The site on this Enterobacterales adhesin posed a mixed chemical problem. It consisted largely of loops and short stretches of helix, where positively charged side chains lay beside exposed backbone and nonpolar groups such as leucine, proline and tryptophan. A binder had to cover the nonpolar surface without leaving polar groups buried and unpaired.

The binder was a nanobody, and both chains are numbered sequentially, without antibody numbering. All structures and outcomes here were computed predictions, not laboratory measurements.

Target sequence: MTTNNGLVYKSNPKHTPGQIGYHHNAGTEPKNSIELFGNSVASGKKRYALDSNGNVHQFTNTNDGTWHWSGSTGDKSAALSKSDVPSDVKKKLGLPGKWR

Starting nanobody, the first working design: QVQLVESGGGVVQPGRSLRLSCAASGSSSGDVNIGWYRQAPGKQRELVASIDFEDGDKNYADSVKGRFTISRDNSKNTMYLQMNSLKPEDTAVYYCYALSESYGYGGIIEYRLYWGQGTQVTVSS

Predicted complex (target, then binder):
């Protein structure tokens, strides 16, 4: 599924409730993940998006050239710490440099 | 609690200017970042401009650099977005936001993200 940013998004079943291979311990892809990904910003091999609640979501590219959700600052199982969000991402998303 | 109220939107021709205002009211804030997002029909919200309160750094989306200027009047607790050389692509609802920090129970830093209601900007010939 090509999103508004021109990249192809494909949900990982292990993060997708109701799919074969879903594990609640692996973290749960948000329902609006495609919209978040479409507005994501790149840093290194990852992409990041800020949701309306102030959480940052991370997306990872796979070998087949597709992208999927891989965690967030709001997910207990696929946790992304605020300090692990790259500084350039914080700037691009309008977050303070000392967001921790 | 912080309340954010945007104003200054409207309909303008390409090449013209608008200035948006965002007035903050409510309890004293521990604001650490403020700025503007926008959302066009059928698209996601995107950052337009921000100010980091700790170092005063201003940041702009590439699509608006050189055309838009963010500023704040500390005496009026009001943020502005000066939008020059407007293009049809700038048509969107513009939302101001504030990220505040506070010390929670046990000294833990807590963040709250506040959004305004939005103001429509339409750039059409």
């Amino acid at each position: 599924m090509t999103t508004n940013n021109g990249l192809v998004y494909k949900s990982n079943p292990k993060h997708t409730p109701g799919q074969i291979g879903y594990h609640h311990n692996a973290g749960t892809e948000p329902k609006n993940s495609i919209e978040l990904f479409g507005n994501s910003v790149a840093s290194g091999k990852k992409r990041y998006a800020l949701d309306s609640n102030g959480n940052v979501h991370q997306f990872t590219n796979t070998n087949d050239g597709t992208w999927h959700w891989s965690g967030s600052t709001g997910d207990k199982s696929a946790a992304l710490s605020k300090s692990d969000v790259p500084s350039d991402v914080k700037k691009k998303l309008g977050l303070p440099g000392k967001w921790r | 609690q912080v309340q954010l109220v945007e104003s200054g939107g409207g309909v303008v021709q390409p090449g013209r200017s608008l200035r948006l205002s965002c007035a903050a009211s409510g309890s004293s804030s521990g604001d650490v970042n403020i700025g503007w997002y926008r959302q066009a029909p059928g698209k996601q919200r995107e950052l337009v401009a921000s100010i980091d309160f700790e170092d005063g750094d201003k940041n702009y989306a590439d699509s608006v650099k050189g055309r838009f200027t963010i500023s704040r009047d500390n005496s009026k607790n009001t943020m502005y977005l000066q939008m020059n050389s407007l293009k049809p692509e700038d048509t969107a609802v513009y939302y101001c936001y504030a990220l505040s920090e506070s010390y929670g129970y046990g000294g833990i830093i807590e963040y709250r993200l506040y959004w305004g209601q939005g103001t429509q900007v339409t750039v059409s010939s």

## Ile109Trp and Tyr111Phe

In complex with the target, the Ile109Trp/Tyr111Phe variant was predicted to reduce affinity. In CDR3, Ile109 had grazed target Arg100, whereas tryptophan found no lasting contact. Tyr111 had lain against target Lys82 and Trp99, but phenylalanine kept only Trp99. Binder Asp57 also lost its salt bridge to target Lys91.

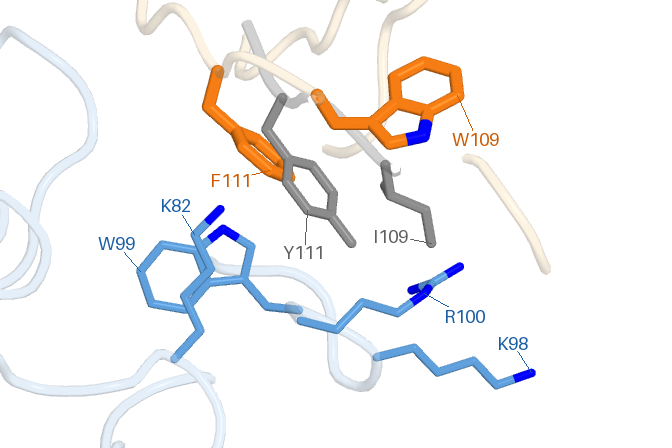
Tyr111Phe and Ile109Trp near target Lys82, Trp99 and Arg100, with old side chains gray, new ones orange and target residues blue. Dashes in these pictures mark polar contacts in a single prediction; the description keeps to bonds found in a majority of the models.

## Val32Glu and Asp52Gln

For Val32Glu with Asp52Gln, predicted binding deteriorated sharply, and the complex could not be modelled reliably. Val32 in CDR1 and Asp52 in CDR2 had both touched target Pro96, with Asp52 also hydrogen-bonding to the Gly97 backbone. Longer polar side chains may have fitted this loop poorly.

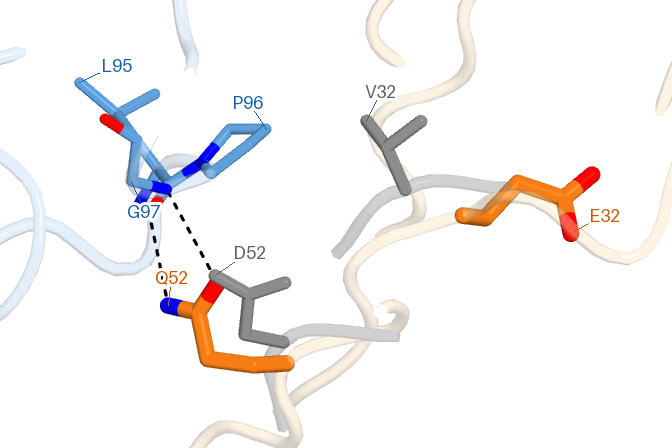
Asp52Gln and Val32Glu beside target Leu95, Pro96 and Gly97.

## Tyr111Ala and Leu113Phe

Next came Tyr111Ala with Leu113Phe, and predicted affinity worsened greatly. No dependable placement emerged. Alanine removed the ring that had met target Lys82 and Trp99, while phenylalanine added bulk where CDR3's Leu113 had rested against target Gly54.

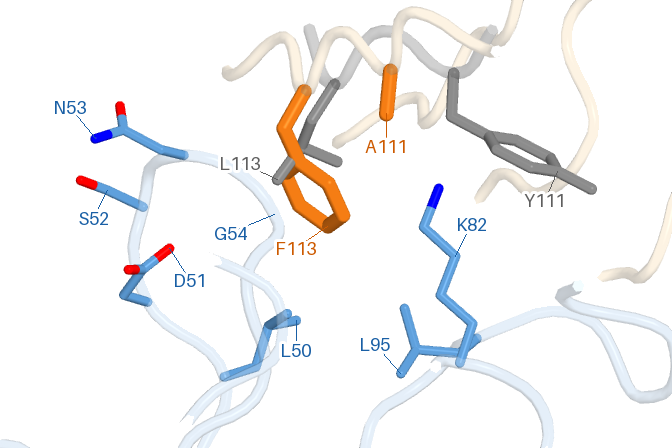
Leu113Phe and Tyr111Ala with target Leu50 through Gly54, Lys82 and Leu95.

## Ser102Glu and Tyr103Gly

The Ser102Glu/Tyr103Gly variant was roughly affinity-neutral in the model. Neither CDR3 position engaged the target consistently before or after, which probably explained the tolerance. The earlier working design stayed in place.

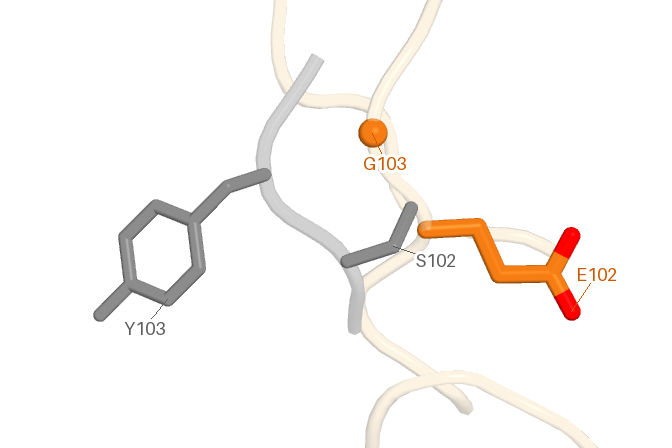
Tyr103Gly and Ser102Glu, with the old binder laid onto the new pose and no target residue close enough to draw.

## Tyr111Arg and Leu113Ala

With Tyr111Arg and Leu113Ala, predicted binding deteriorated. Arginine still reached target Lys82 and Trp99, but placed a positive charge beside the lysine, a likely source of repulsion. Ala113 touched target Asn53 instead of Gly54. Despite new hydrogen bonds elsewhere, the salt bridges to target Lys91 and Lys98 disappeared.

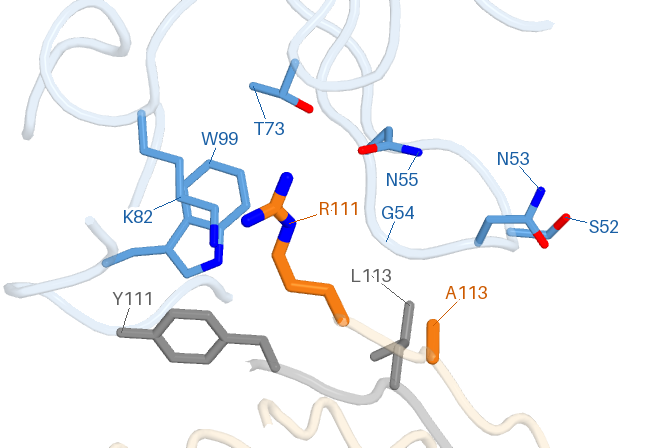
Tyr111Arg and Leu113Ala near target Asn53, Gly54, Lys82 and Trp99.

## Ser50Asn and Leu113Asn

Ser50Asn was paired with Leu113Asn, and computed affinity worsened. The nanobody adopted a different pose. CDR2's Ser50 had brushed target Lys91 and Gly94, whereas asparagine hydrogen-bonded to the backbone of Gly21. Position 113 left target Gly54 and only skimmed Ile20.

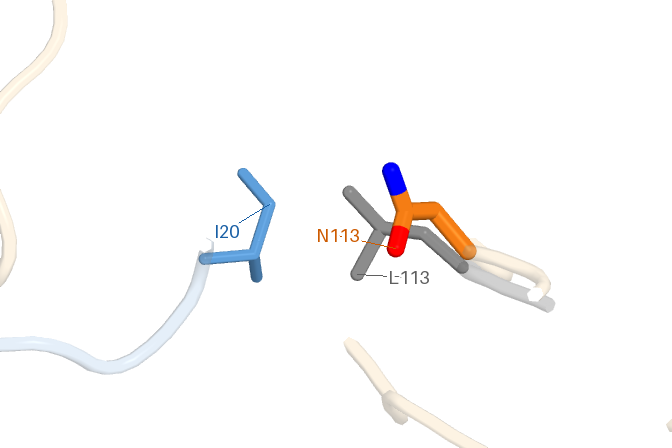
Leu113Asn near target Ile20, with the old binder laid onto the new pose.

## Asn33Ala and Glu101Gln

The Asn33Ala/Glu101Gln variant was predicted to enhance affinity and became the working design. In CDR1, Asn33 had hydrogen-bonded to the target Gly94 backbone and touched Leu95 and Pro96, while alanine kept only Pro96. CDR3 position 101 had no regular contact in either form, and binder Asp57 lost its salt bridge. The contacts did not explain the gain, though shedding polar bulk or charge may have helped.

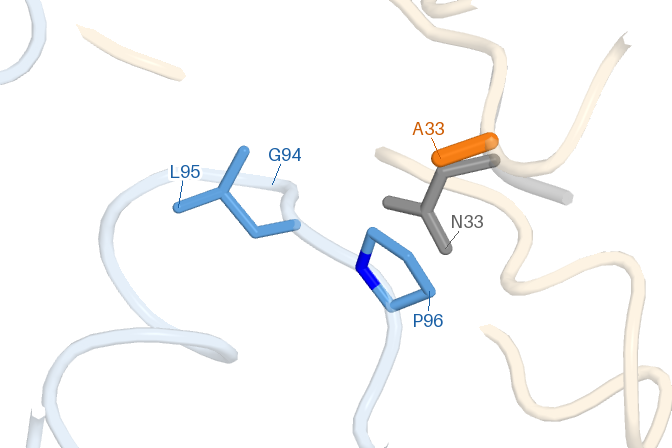
Asn33Ala beside target Gly94, Leu95 and Pro96.

## Asp52Lys and Leu99Tyr

For Asp52Lys with Leu99Tyr, modelled binding deteriorated severely, leaving no trustworthy complex. Asp52 and CDR3's Leu99 had both contacted target Pro96. Lysine could not accept a backbone hydrogen bond from target Gly97 as aspartate could, and tyrosine may have crowded the loop.

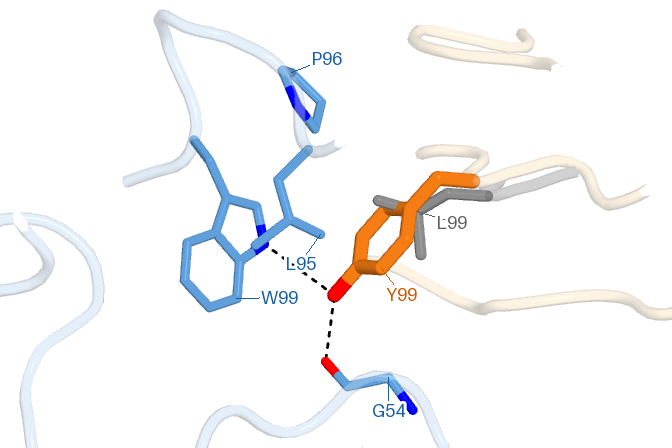
Leu99Tyr among target Gly54, Leu95, Pro96 and Trp99.

## Tyr97Phe and Leu99Val

Tyr97Phe was combined with Leu99Val, and predicted affinity fell steeply. The binding mode was unresolved. Phenylalanine lacked the hydroxyl through which CDR3's Tyr97 had bonded to the target Gly94 backbone, and valine shortened the side chain facing target Pro96.

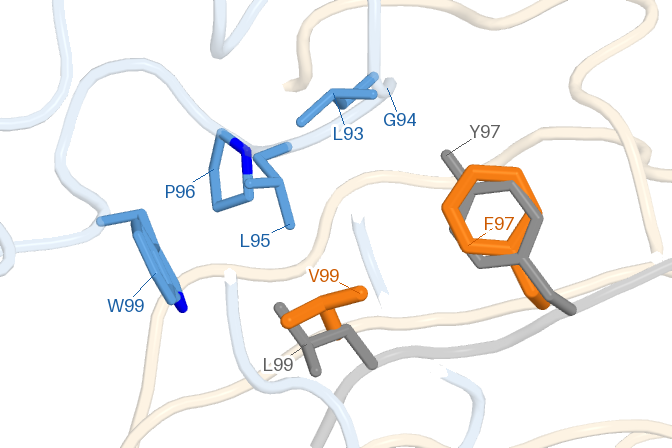
Leu99Val and Tyr97Phe along target Leu93 through Pro96 and Trp99.

## Leu99Val and Tyr111Ser

The Leu99Val/Tyr111Ser variant was about affinity-neutral by prediction and was not adopted. Valine kept the contact with target Pro96, which pointed to Tyr97Phe as the likelier culprit in the preceding variant. In the working design, Tyr111 touched target Lys82, Trp99 and Arg100. Serine instead hydrogen-bonded to Trp99, while binder Gln101 and Ile109 engaged Arg100, perhaps compensating for the missing ring.

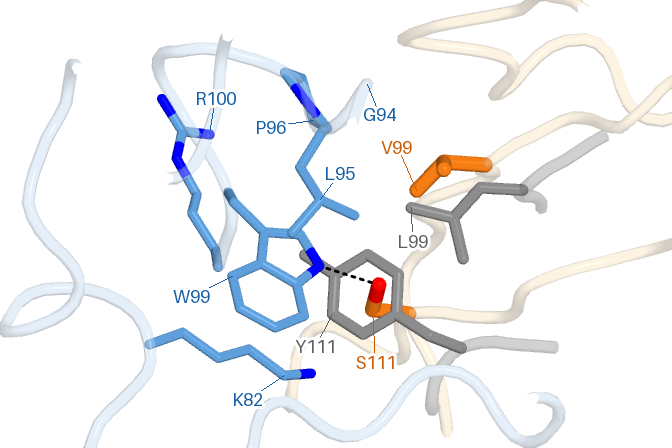
Tyr111Ser and Leu99Val near target Lys82, Pro96, Trp99 and Arg100.

## Ser50Ile and Leu99Tyr

With Ser50Ile and Leu99Tyr, expected binding deteriorated markedly, and the model settled on no reliable arrangement. Ser50 had lightly touched target Gly94, and Leu99 had rested on Pro96. Both replacements were larger and may have held the nanobody away from this loop.

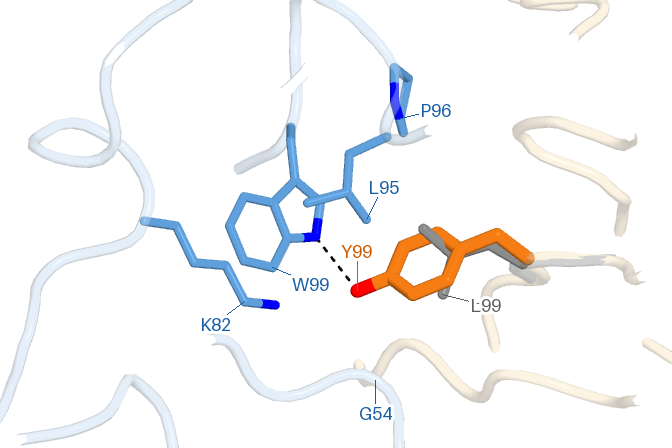
Leu99Tyr near target Lys82, Leu95, Pro96 and Trp99.

## Ser50Met and Leu99Gln

Ser50Met came with Leu99Gln, and predicted affinity worsened. Methionine made fuller contact with target Gly94 than serine had, but glutamine only grazed Leu95, Pro96 and Trp99, a nonpolar patch probably ill-suited to an amide. Framework Leu47 also lost contact with target Leu93.

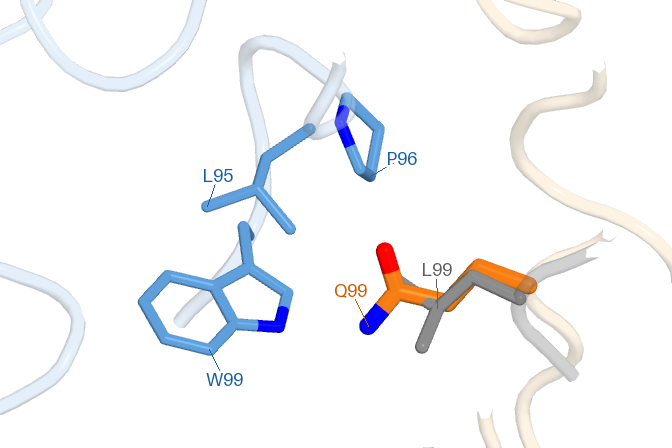
Leu99Gln beside target Leu95, Pro96 and Trp99.

## Phe53Leu and Tyr111Asp

The Phe53Leu/Tyr111Asp variant was computed to enhance affinity and became the working design. CDR2 position 53 had no persistent target contact either way. Asp111 traded tyrosine's broad contacts for a salt bridge with target Lys82 and a hydrogen bond to Trp99. Binder Glu54 and Ile109 engaged target Arg100, although Ala33 and Leu99 loosened from Pro96. Charge pairing was a plausible explanation, but neither edit was tested alone.

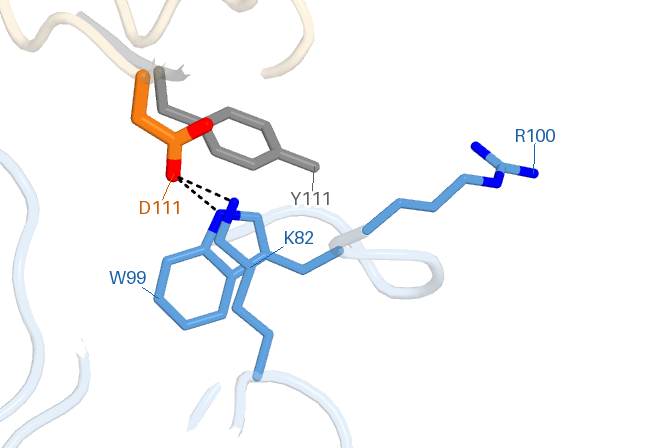
Tyr111Asp with target Lys82, Trp99 and Arg100.

## Ser50Tyr and Leu99Glu

For Ser50Tyr with Leu99Glu, predicted binding deteriorated drastically, with no credible docking. Ser50 now sat against target Gly94, probably leaving little room for a ring. Glutamate introduced charge where Leu99 had skirted the largely nonpolar target Leu95, Pro96 and Trp99.

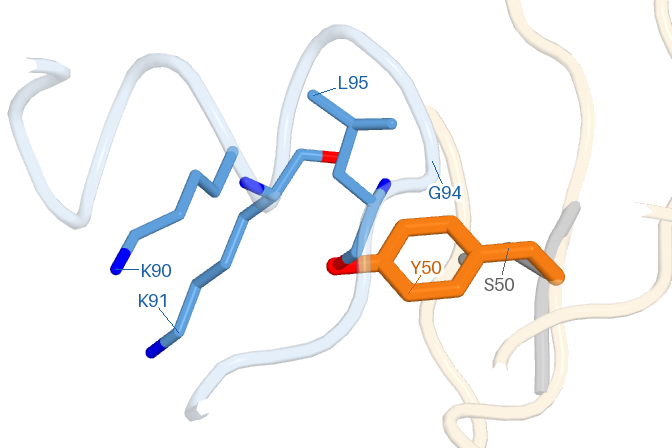
Ser50Tyr near target Lys91, Gly94 and Leu95, with the variant laid onto the earlier design's pose.

## Asp111Asn and Leu113Gln

Asp111Asn was joined by Leu113Gln, and modelled affinity worsened greatly. The complex was too uncertain to read. Asparagine removed the charge that had paired with target Lys82, while glutamine replaced a leucine now nestled against target Leu50, Ser52, Asn53 and Gly54.

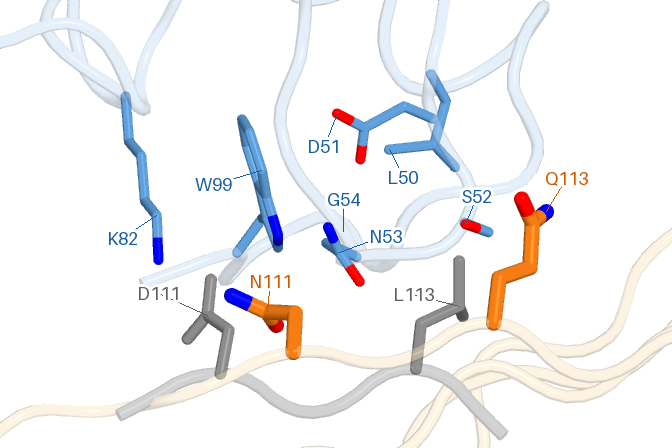
Leu113Gln and Asp111Asn near target Leu50 through Gly54, Lys82 and Trp99.

## Gln101Glu and Leu113Tyr

The Gln101Glu/Leu113Tyr variant was predicted to reduce affinity substantially. Like glutamine, the restored Glu101 only brushed target Lys82, Trp99 and Arg100. Tyr113 kept target Asn53 and Gly54 and reached Leu95, but gave up Leu50 and Ser52. Contacts with target Lys91 and Pro96 returned elsewhere, so the contacts did not readily explain so large a drop.

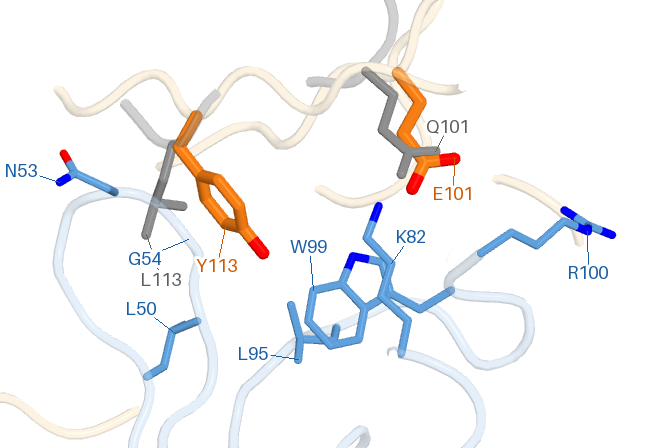
Leu113Tyr and Gln101Glu with target Leu50, Asn53, Gly54, Lys82, Leu95, Trp99 and Arg100.

## Glu54Lys and Leu99Met

With Glu54Lys and Leu99Met, predicted binding persisted about unchanged, and the working design was retained. Lysine in CDR2 lost the salt bridge to target Arg100. Flexible, nonpolar methionine settled against target Gly54, Leu95 and Trp99, where leucine's contacts had been light. The two effects may have cancelled.

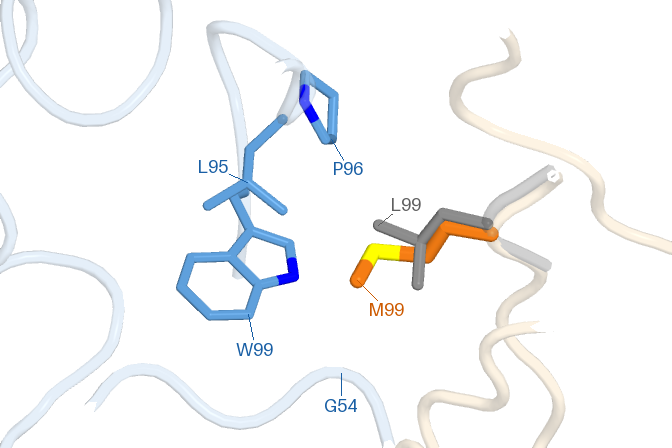
Leu99Met among target Gly54, Leu95, Pro96 and Trp99.

## Tyr97Leu and Leu113Gln

Tyr97Leu was paired with Leu113Gln, and expected affinity dropped sharply. No convincing complex formed in the model. Leucine could not reproduce Tyr97's hydrogen bond to the target Gly94 backbone, and glutamine again put a polar group where Leu113 had fitted beside target Leu50 and Gly54.

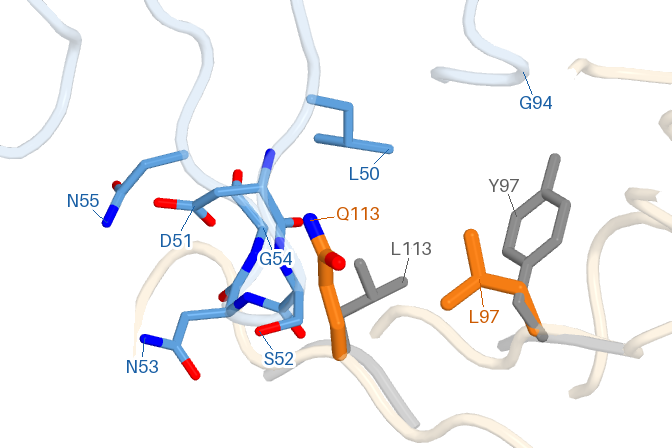
Leu113Gln and Tyr97Leu near target Leu50 through Asn55 and Gly94, with the variant laid onto the earlier design's pose.

## The resulting design

The best design carried Asn33Ala, Phe53Leu, Glu101Gln and Tyr111Asp. It was predicted to bind far better than the starting nanobody, with moderate confidence in its modelled interface.

Final sequence: QVQLVESGGGVVQPGRSLRLSCAASGSSSGDVAIGWYRQAPGKQRELVASIDLEDGDKNYADSVKGRFTISRDNSKNTMYLQMNSLKPEDTAVYYCYALSQSYGYGGIIEDRLYWGQGTQVTVSS

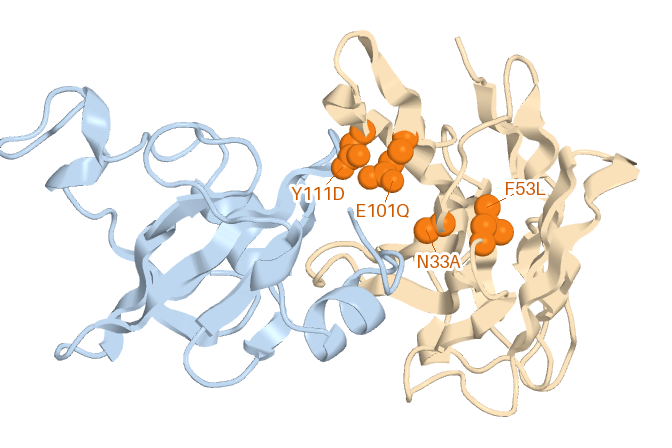
The final complex, with the target pale blue, the binder pale orange and side chains differing from the start as orange spheres.

## What the target wants

The predictions favored a binder that followed the backbone of target Lys91 through Gly97. Binder Tyr37, Asp52, Asn59 and Tyr97 supplied hydrogen bonds there, while Val32 and Leu47 added nonpolar contact. Framework Gln44, Arg45 and Trp115 bonded to the neighboring surface, though these were never varied.

Edits always came in pairs, so individual preferences remained inferences. Binder position 111 appeared best served by aspartate facing target Lys82 and Trp99, and position 113 by leucine against target Leu50 and Ser52 through Gly54. Position 99 suited a moderate nonpolar side chain such as leucine, valine or methionine, and position 50 a small serine. Binder Glu54 paired with target Arg100 but seemed replaceable.

The predictions argued against enlarging binder Ser50, replacing Asp52 or Leu113, removing Tyr97's hydroxyl, placing aromatic or polar side chains at position 99, and bringing a positive charge close to target Lys82.